User: Which surface of the target does this binder cover? The target is a tail assembly chaperone from Actinomycetes, and the design is a 64-residue minibinder.

Target: MSDNRFRVHVGGDLSGNVVVGANNTVTNAPVRLTAGEADDLAALFARLRAQLGAEDDAARAKVDDLEEAITDGEPDLATMESVRNWFGRRMPRLAASVSELILNPVVTKLVGAAGAGLAAEFTRRFGG

Starting design: NSFSIRELRRLVRLQMRIADRIARAALRAAGGDEEERERIEEMFDEERRDLRRILRELDALEAQ

Predicted starting complex, target first:
Amino acid sequence: MSDNRFRVHVGGDLSGNVVVGANNTVTNAPVRLTAGEADDLAALFARLRAQLGAEDDAARAKVDDLEEAITDGEPDLATMESVRNWFGRRMPRLAASVSELILNPVVTKLVGAAGAGLAAEFTRRFGG
Amino acid sequence: NSFSIRELRRLVRLQMRIADRIARAALRAAGGDEEERERIEEMFDEERRDLRRILRELDALEAQ
């Protein structure tokens, strides 16, 4: 971030900047996957990427977004849904593979560990 | 007043929830216009990517 402002572009009544302030020593321990679970998740992404050809750069970028949304901190369900929708529109032959990855038990473990609210939202977006 | 890292993380997560609500409203307004829907999704994907980066930076600061 090149400045101290977080900018979100919203239409309507949400405006403003998030200011990064004072540092506190706080332990925030994200969910830890076992080595086997981490390997399982990595294999799912490798398998998905293996189905992409040399000219599929846009799809590859979407898989990168999906992996980041799942693994970097609390799962970003909106990005996961956006990527699923993108494959449904632009590369439907992989749409089922993307949906299966999202519904994999390792992913649902990460979502459940983040809290009941996120788990309910996950079910609403992907489970039904 | 200044914000603790914990409070900043909460505010960034709140902003992500608000942005998601706005993105869904924008997608409803776009209806079946696939080009506009894709444009909206790309814009909010970029915003969420930025907010995730901020959360990573806050987590790194907590670890120091």
């Amino acid at each position: 971030m090149s400045d101290n402002r977080f900018r979100v572009h919203v239409g309507g009544d949400l405006s403003g900047n998030v200011v990064v302030g004072a540092n506190n020593t706080v332990t925030n321990a994200p969910v830890r996957l076992t080595a086997g679970e981490a390997d399982d998740l990595a294999a799912l992404f490798a398998r998905l990427r293996a189905q992409l050809g040399a000219e599929d750069d846009a799809a590859r970028a979407k898989v990168d977004d999906l992996e980041e949304a799942i693994t970097d901190g609390e799962p970003d369900l909106a990005t996961m849904e956006s990527v699923r929708n993108w494959f449904g529109r632009r590369m439907p032959r992989l749409a089922a593979s993307v949906s299966e990855l999202i519904l994999n038990p390792v992913v649902t473990k990460l979502v459940g560990a983040a809290g009941a609210g996120l788990a309910a939202e996950f079910t609403r977006r992907f489970g039904g | 007043n200044s914000f603790s890292i914990r409070e900043l993380r909460r505010l960034v997560r709140l902003q992500m929830r608000i942005a998601d609500r706005i993105a869904r409203a924008a997608l409803r307004a776009a209806g079946g216009d696939e080009e506009e829907r894709e444009r909206i999704e790309e814009m909010f994907d970029e915003e969420r990517r930025d907010l995730r980066r901020i959360l990573r930076e806050l987590d790194a600061l907590e670890a120091q």

Advisor: The binder's two helices cover a mostly helical surface rich in charge. Helix 2 runs from the target's Trp86, Arg89 and Arg90, past Lys62 and Ser82, to an acidic stretch made of Asp65, Glu68, Asp72 and Asp76. Helix 1 reaches the target's Glu74, Glu121 and Arg125. All structures and outcomes here are computed predictions, not measurements.

User: How does R48V stack up against the parent, here the starting design, on predicted binding?

Advisor: Binder Arg48, on helix 2, forms a salt bridge with target Asp76, rests against Ala78 and hydrogen-bonds to Thr79. The variant is predicted to fall behind, so the parent stays. It has no reliable pose, but valine is presumably too short and nonpolar to replace those interactions.

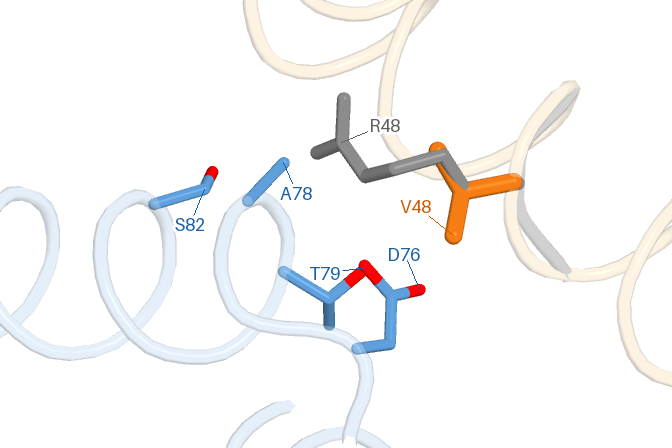
R48V near target Asp76, Ala78 and Thr79, with the old side chain gray, the new one orange and target residues blue. Each close-up shows one of several predicted models, with close polar atoms joined by dashes; some don't hold up in repeat predictions, and the text doesn't count them.

User: Is predicted binding lost with R9F+E41L?

Advisor: Binder Arg9, on helix 1, has no lasting target contact, while Glu41, on helix 2, hydrogen-bonds to target Asn85 and pairs with Arg89. Yes, predicted binding declines, and both substitutions are dropped. No dependable pose emerges. Removing the glutamate's polar contacts may be the cause, though the phenylalanine could contribute.

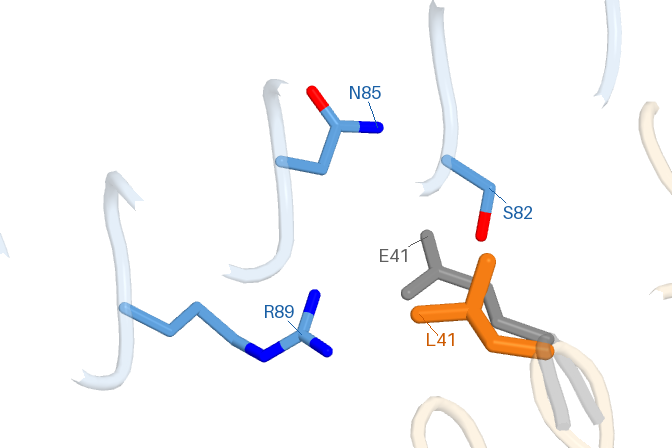
E41L beside target Ser82, Asn85 and Arg89.

User: Does A23R+E47V lose or gain predicted affinity?

Advisor: Binder Ala23, on helix 1, makes no consistent contact, and Glu47, on helix 2, only grazes target His9. The variant gains predicted affinity and becomes the parent. Arg23 forms a salt bridge with target Glu81, despite the like charge of Arg125 nearby, and binder Val47 has no regular partner. The binder shifts, and its Glu41 lets go of target Asn85 and Arg89. The new bridge might help, but the substitutions come together, so neither can take the credit.

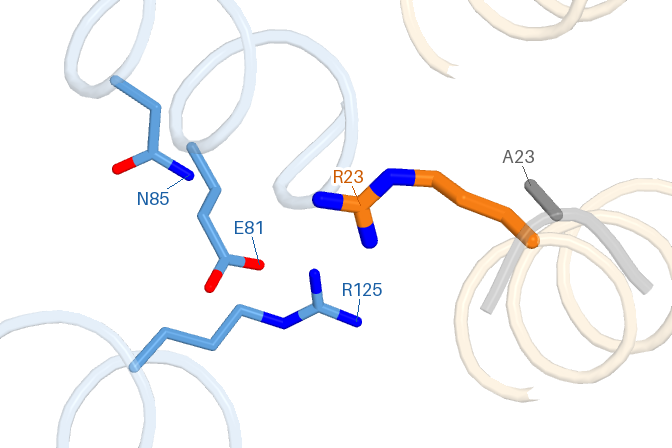
A23R with target Glu81, Asn85 and Arg125.

User: How does R56N compare with the parent?

Advisor: Binder Arg56, late in helix 2, bridges target Glu68 and Asp72 and lies against the latter. Predicted binding falls far behind, so arginine stays. The variant cannot be placed with confidence. A short, neutral asparagine probably cannot span these acids or offset their charge.

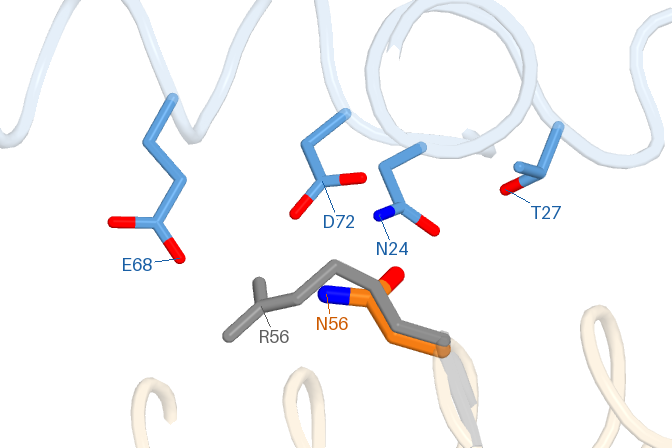
R56N near target Glu68 and Asp72.

User: Does D45I cost any predicted binding?

Advisor: Binder Asp45, midway along helix 2, pairs with target Lys62 and hydrogen-bonds to Ser82, but sits close to the negative Asp65. No, predicted binding is gained, and D45I is carried forward. Ile45 packs against those same target residues, and in the adjusted pose binder Glu41 regains its hydrogen bond to target Asn85. Nonpolar packing and relief from repulsion likely outweigh the lost salt bridge.

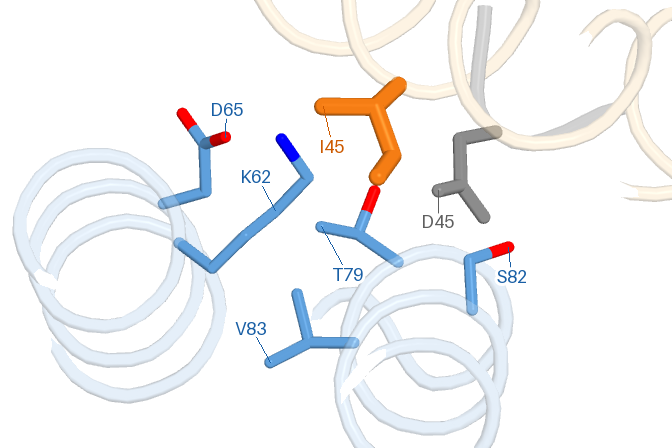
D45I among target Lys62, Asp65, Ser82 and Val83.

User: Is D20I+R48L expected to lose or gain affinity?

Advisor: Binder Asp20, on helix 1, touches target Ala78 and pairs with Arg125, close to the like-charged Glu121. Binder Arg48 lies against target Asp76 and Ala78, bridging to the acid. Predicted affinity drops sharply, and the parent stands. No pose is trustworthy. Both substitutions remove a charge partner, which fits the R48V result, but their shares of the loss are unknown.

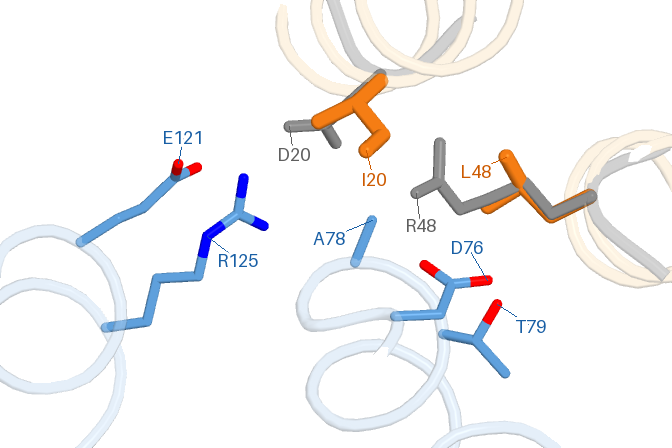
D20I+R48L with target Asp76, Ala78, Glu121 and Arg125.

User: Where does R23A stand against the parent?

Advisor: This restores alanine in place of binder Arg23, which pairs with target Glu81 near Arg125. Predicted binding is roughly level, and the parent keeps arginine. Ala23 has no persistent contact. As the pose moves, binder Glu41 trades a hydrogen bond to target Ser82 for a bridge to Arg89, and binder Asp20 leaves target Ala78. The Glu81 bridge seems dispensable in this parent, a caution against crediting it for the earlier gain.

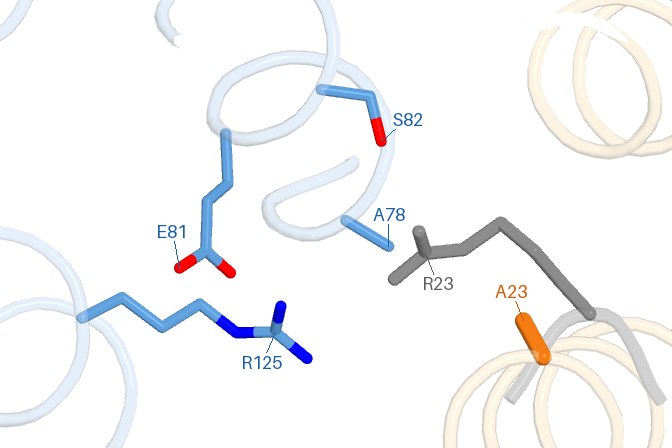
R23A near target Glu81, Ser82 and Arg125.

User: Is predicted binding lost with R52H?

Advisor: Binder Arg52, on helix 2, lies across target Glu68 and Ala69, bridges Glu68 and Asp76, and hydrogen-bonds to Thr79. Yes, predicted binding declines steeply, and the parent is kept. The variant's placement is uncertain. Histidine, shorter and mostly neutral, probably cannot hold this network together.

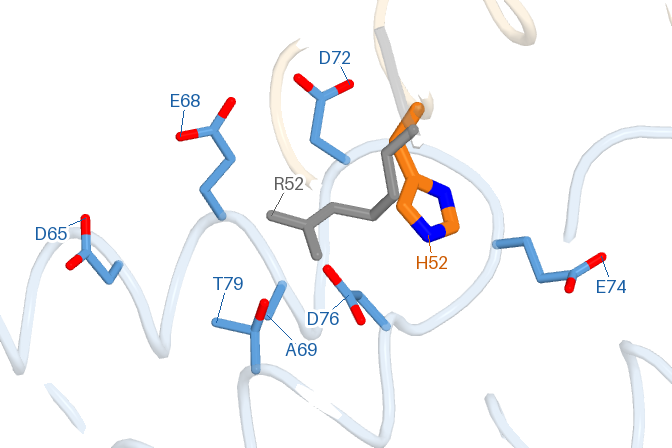
R52H among target Glu68, Ala69, Asp76 and Thr79.

User: Does R6E lose or gain predicted affinity?

Advisor: Binder Arg6, early in helix 1, has no regular target partner. Neither gain nor loss is predicted, and the substitution is not adopted. Glu6 finds no partner either, while a shift lets binder Arg13 pair with target Glu74. The charge reversal is probably tolerated because it lies outside the interface.

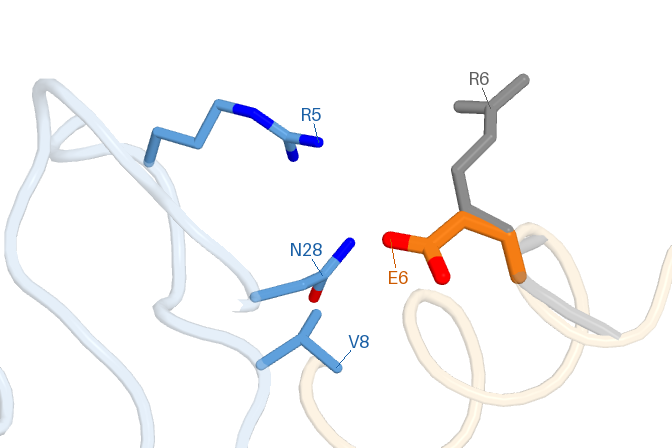
R6E with target Arg5, Val8 and Asn28.

User: How does E34H measure up to the parent?

Advisor: Binder Glu34, near the start of helix 2, just brushes target Arg89. Predicted binding is behind the parent's, so glutamate stays. His34 rests against Arg89, and the shifted pose pairs binder Arg24 with target Glu121. These contacts do not explain the decline, though losing a negative charge near the target's arginines might.

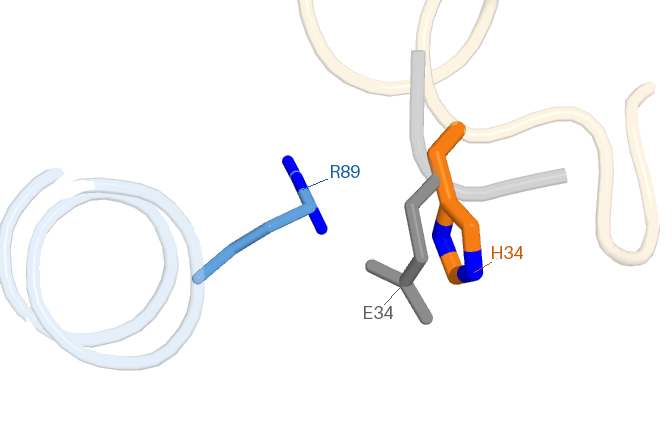
E34H beside target Arg89.

User: Does E38V give up any predicted binding?

Advisor: Binder Glu38, on helix 2, hydrogen-bonds to target Trp86, leans on Arg89 and bridges both Arg89 and Arg90. No, predicted binding improves, making this the new parent. Val38 packs against both arginines, and the pose adjusts. Binder Glu35 now pairs with target Arg90, binder Glu41 rests on target Asn85, and binder Glu42 gives up its bridge to target Lys62 and settles against Trp86. Binder Arg48 loses its packing with target Asp76. Valine likely suits the arginines' nonpolar stems while a neighboring glutamate takes over the charge pairing.

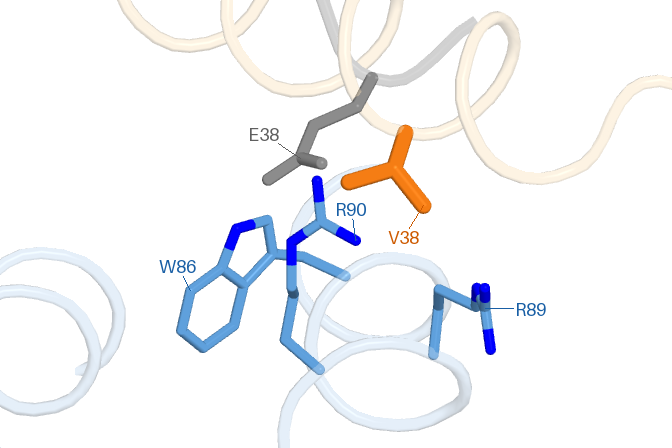
E38V with target Trp86, Arg89 and Arg90.

User: Is affinity expected to fall or rise with N1S+L55R?

Advisor: Neither binder Asn1, at the chain's tip, nor Leu55, late in helix 2, holds a target contact. Predicted affinity rises, and both substitutions enter the parent. Ser1 stays unengaged, while Arg55 hydrogen-bonds to the backbone of target Asp72 and Glu74. Binder Met16 also meets target Asp76, and binder Arg24 pairs with target Glu121. Arginine's reach to the loop backbone is a plausible reason, though neither substitution is tested alone.

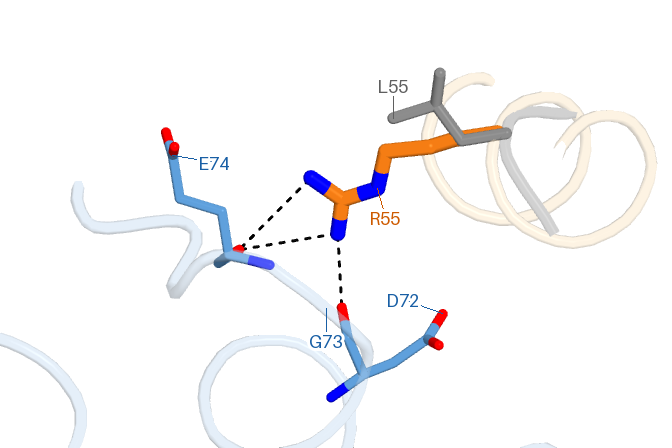
L55R by target Asp72, Gly73 and Glu74.

User: How does R23S stack up against this parent?

Advisor: Binder Arg23 now hydrogen-bonds to target Ser82 as well as bridging Glu81, still near Arg125. The variant trails in predicted binding and is set aside. Ser23 has no lasting contact. In the shifted pose, binder Arg53 pairs with target Glu68 and binder Arg56 rests on target Asp72, but binder Glu41 loses its packing with target Asn85. Since alanine was tolerated earlier, arginine may matter more in this parent, where it also reaches Ser82.

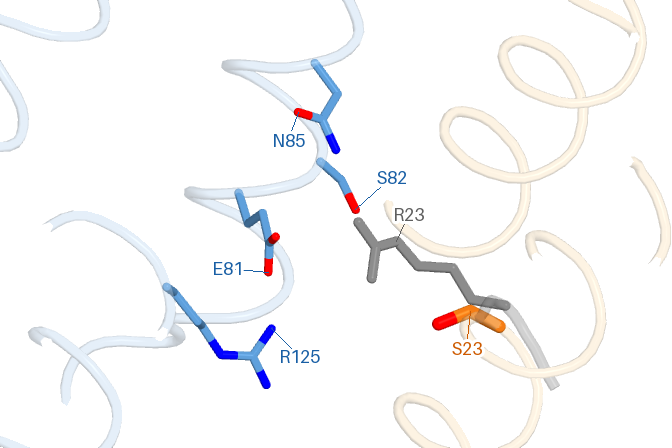
R23S near target Glu81, Ser82 and Arg125.

User: Is any predicted binding lost with E57M?

Advisor: Binder Glu57, late in helix 2, lies against target His9. No, predicted binding is preserved, and the parent is unchanged. Met57 makes no regular contact. Target Glu68 switches its salt bridge from binder Arg56 to Arg53, and binder Arg24 releases target Glu121. The His9 contact appears to contribute little.

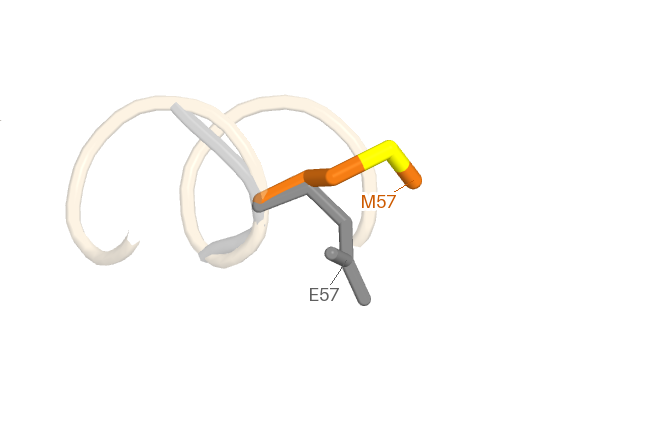
E57M, with no target residue close enough to be drawn.

User: Does E35S+R56Y lose or gain predicted affinity?

Advisor: Toward opposite ends of helix 2, binder Glu35 bridges target Arg89 and Arg90, and binder Arg56 bridges target Glu68 and Asp72. The variant loses a great deal of predicted affinity and is discarded. It has no reliable pose. Both substitutions remove complementary charges. R56N suggests that losing the arginine could be enough, but the serine's share is unknown.

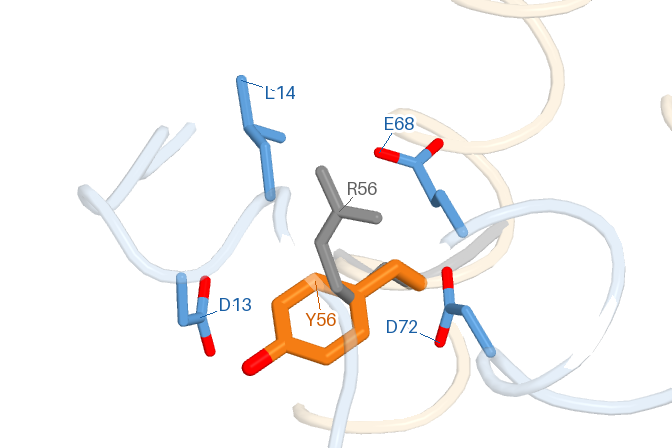
R56Y near target Glu68 and Asp72.

User: How does R23T fare against the parent?

Advisor: Again the residue replaced is binder Arg23, which engages target Glu81 and Ser82. Predicted binding comes out behind, and arginine remains. Thr23 has no consistent partner. The binder moves, its Arg53 packing and pairing with target Glu68 while its Arg24 loses target Glu121. Like serine, threonine is probably too short to replace arginine's contacts, and both favor a helix less than alanine does.

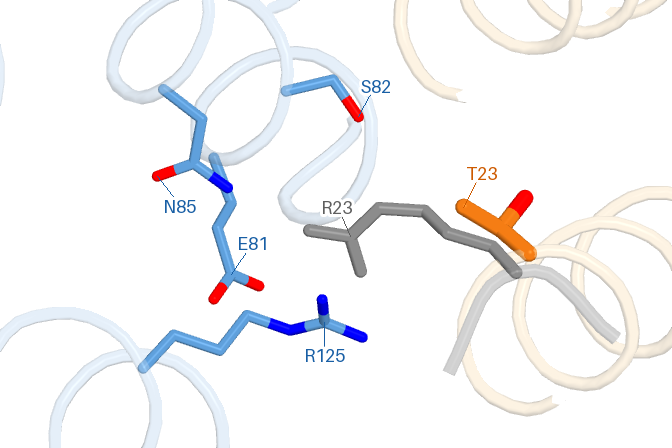
R23T near target Glu81, Ser82 and Arg125.

User: Is predicted binding lost with E42Q?

Advisor: Binder Glu42, on helix 2, rests on target Trp86, hydrogen-bonds to it and pairs with Arg90. Yes, predicted binding falls heavily, so the parent stays. No convincing pose is found. Glutamine is nearly the same size but neutral, which points to the negative charge as the important feature.

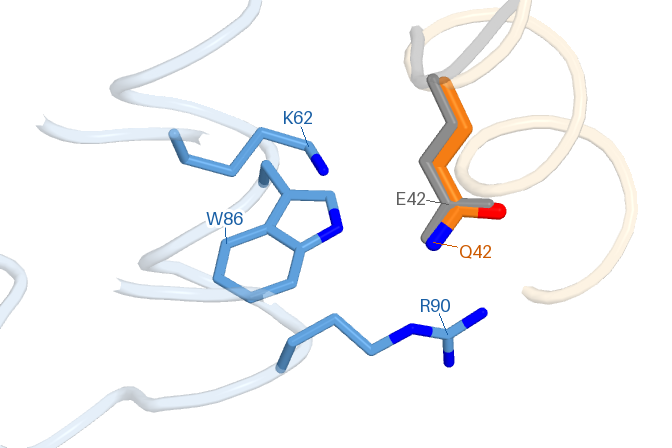
E42Q with target Lys62, Trp86 and Arg90.

User: Is V38K+R55K expected to lose or gain affinity?

Advisor: Binder Val38 nestles against target Trp86, Arg89 and Arg90, while binder Arg55 holds the backbone of target Asp72 and Glu74. The predicted loss is large, and neither substitution is kept. The pose is unresolved. Lys38 would bring positive charge to a positive patch, and Lys55 offers fewer hydrogen-bond donors than arginine. Either or both could be responsible.

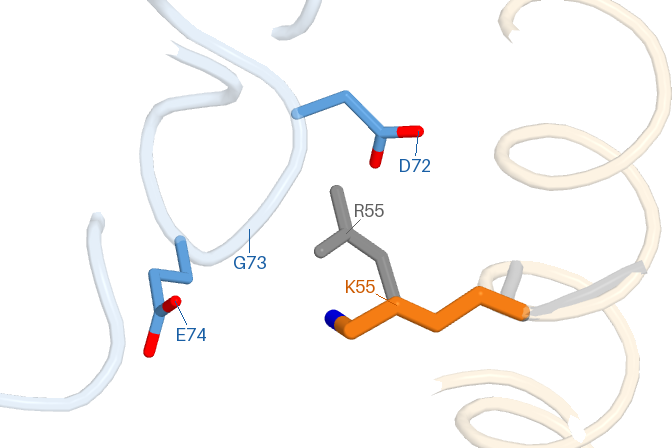
R55K by target Asp72, Gly73 and Glu74.

User: How does R52K+L61N compare with the parent?

Advisor: Binder Arg52 packs against target Glu68, Ala69 and Asp76, bridges both acids and hydrogen-bonds to Thr79. Binder Leu61, near the end of helix 2, has no regular target contact. Predicted binding is far behind, and the parent stands. The variant cannot be placed reliably. Together with R52H, this suggests a need for arginine's broad, charged tip, although Asn61 might also weaken the helix.

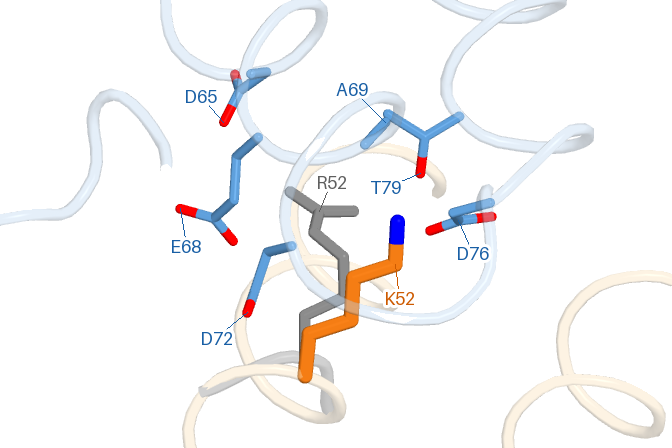
R52K among target Glu68, Ala69, Asp76 and Thr79.

User: Which design is best overall, and what does this target want from a binder?

Advisor: The best carries N1S+A23R+E38V+D45I+E47V+L55R. It is predicted to bind far better than the starting design, with a confidently modelled interface.

Final design: SSFSIRELRRLVRLQMRIADRIRRAALRAAGGDEEERVRIEEMFIEVRRDLRRIRRELDALEAQ

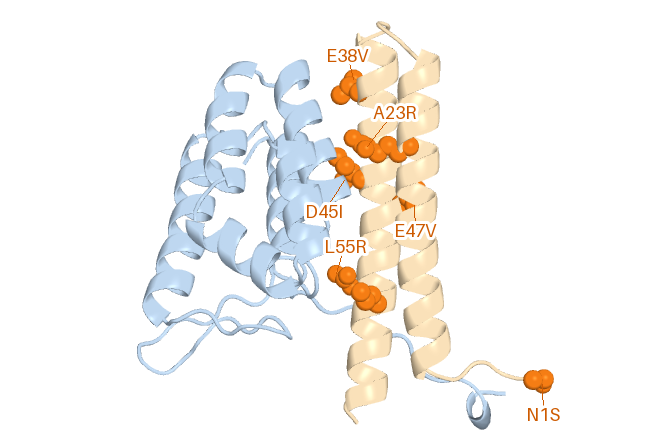
The final complex, with the target pale blue, the binder pale orange and side chains that differ from the start as orange spheres.

The predictions favor a helix whose charges complement the target's. Arginines at binder positions 48, 52 and 56 meet the acidic stretch around target Glu68, Asp72 and Asp76, and another at 55 reaches the loop backbone. At the other end, glutamates at binder positions 34, 35 and 42 face target Arg89 and Arg90, with the clearest evidence for Glu42. Branched nonpolar side chains are favored over the original acids at binder positions 38 and 45, where they can pack against the stems of charged target residues. On helix 1, Asp20 and Arg23 add salt bridges to target Arg125 and Glu81, though the value of Arg23 seems to depend on the parent.

The predictions argue against shortening or neutralizing the arginines that face the acidic stretch, removing the charge at binder position 42, or putting serine or threonine at 23. Less certainly, since the evidence comes from paired substitutions, they also disfavor leucine at 41, positive charge at 38, and lysine as a stand-in for arginine at 52 or 55.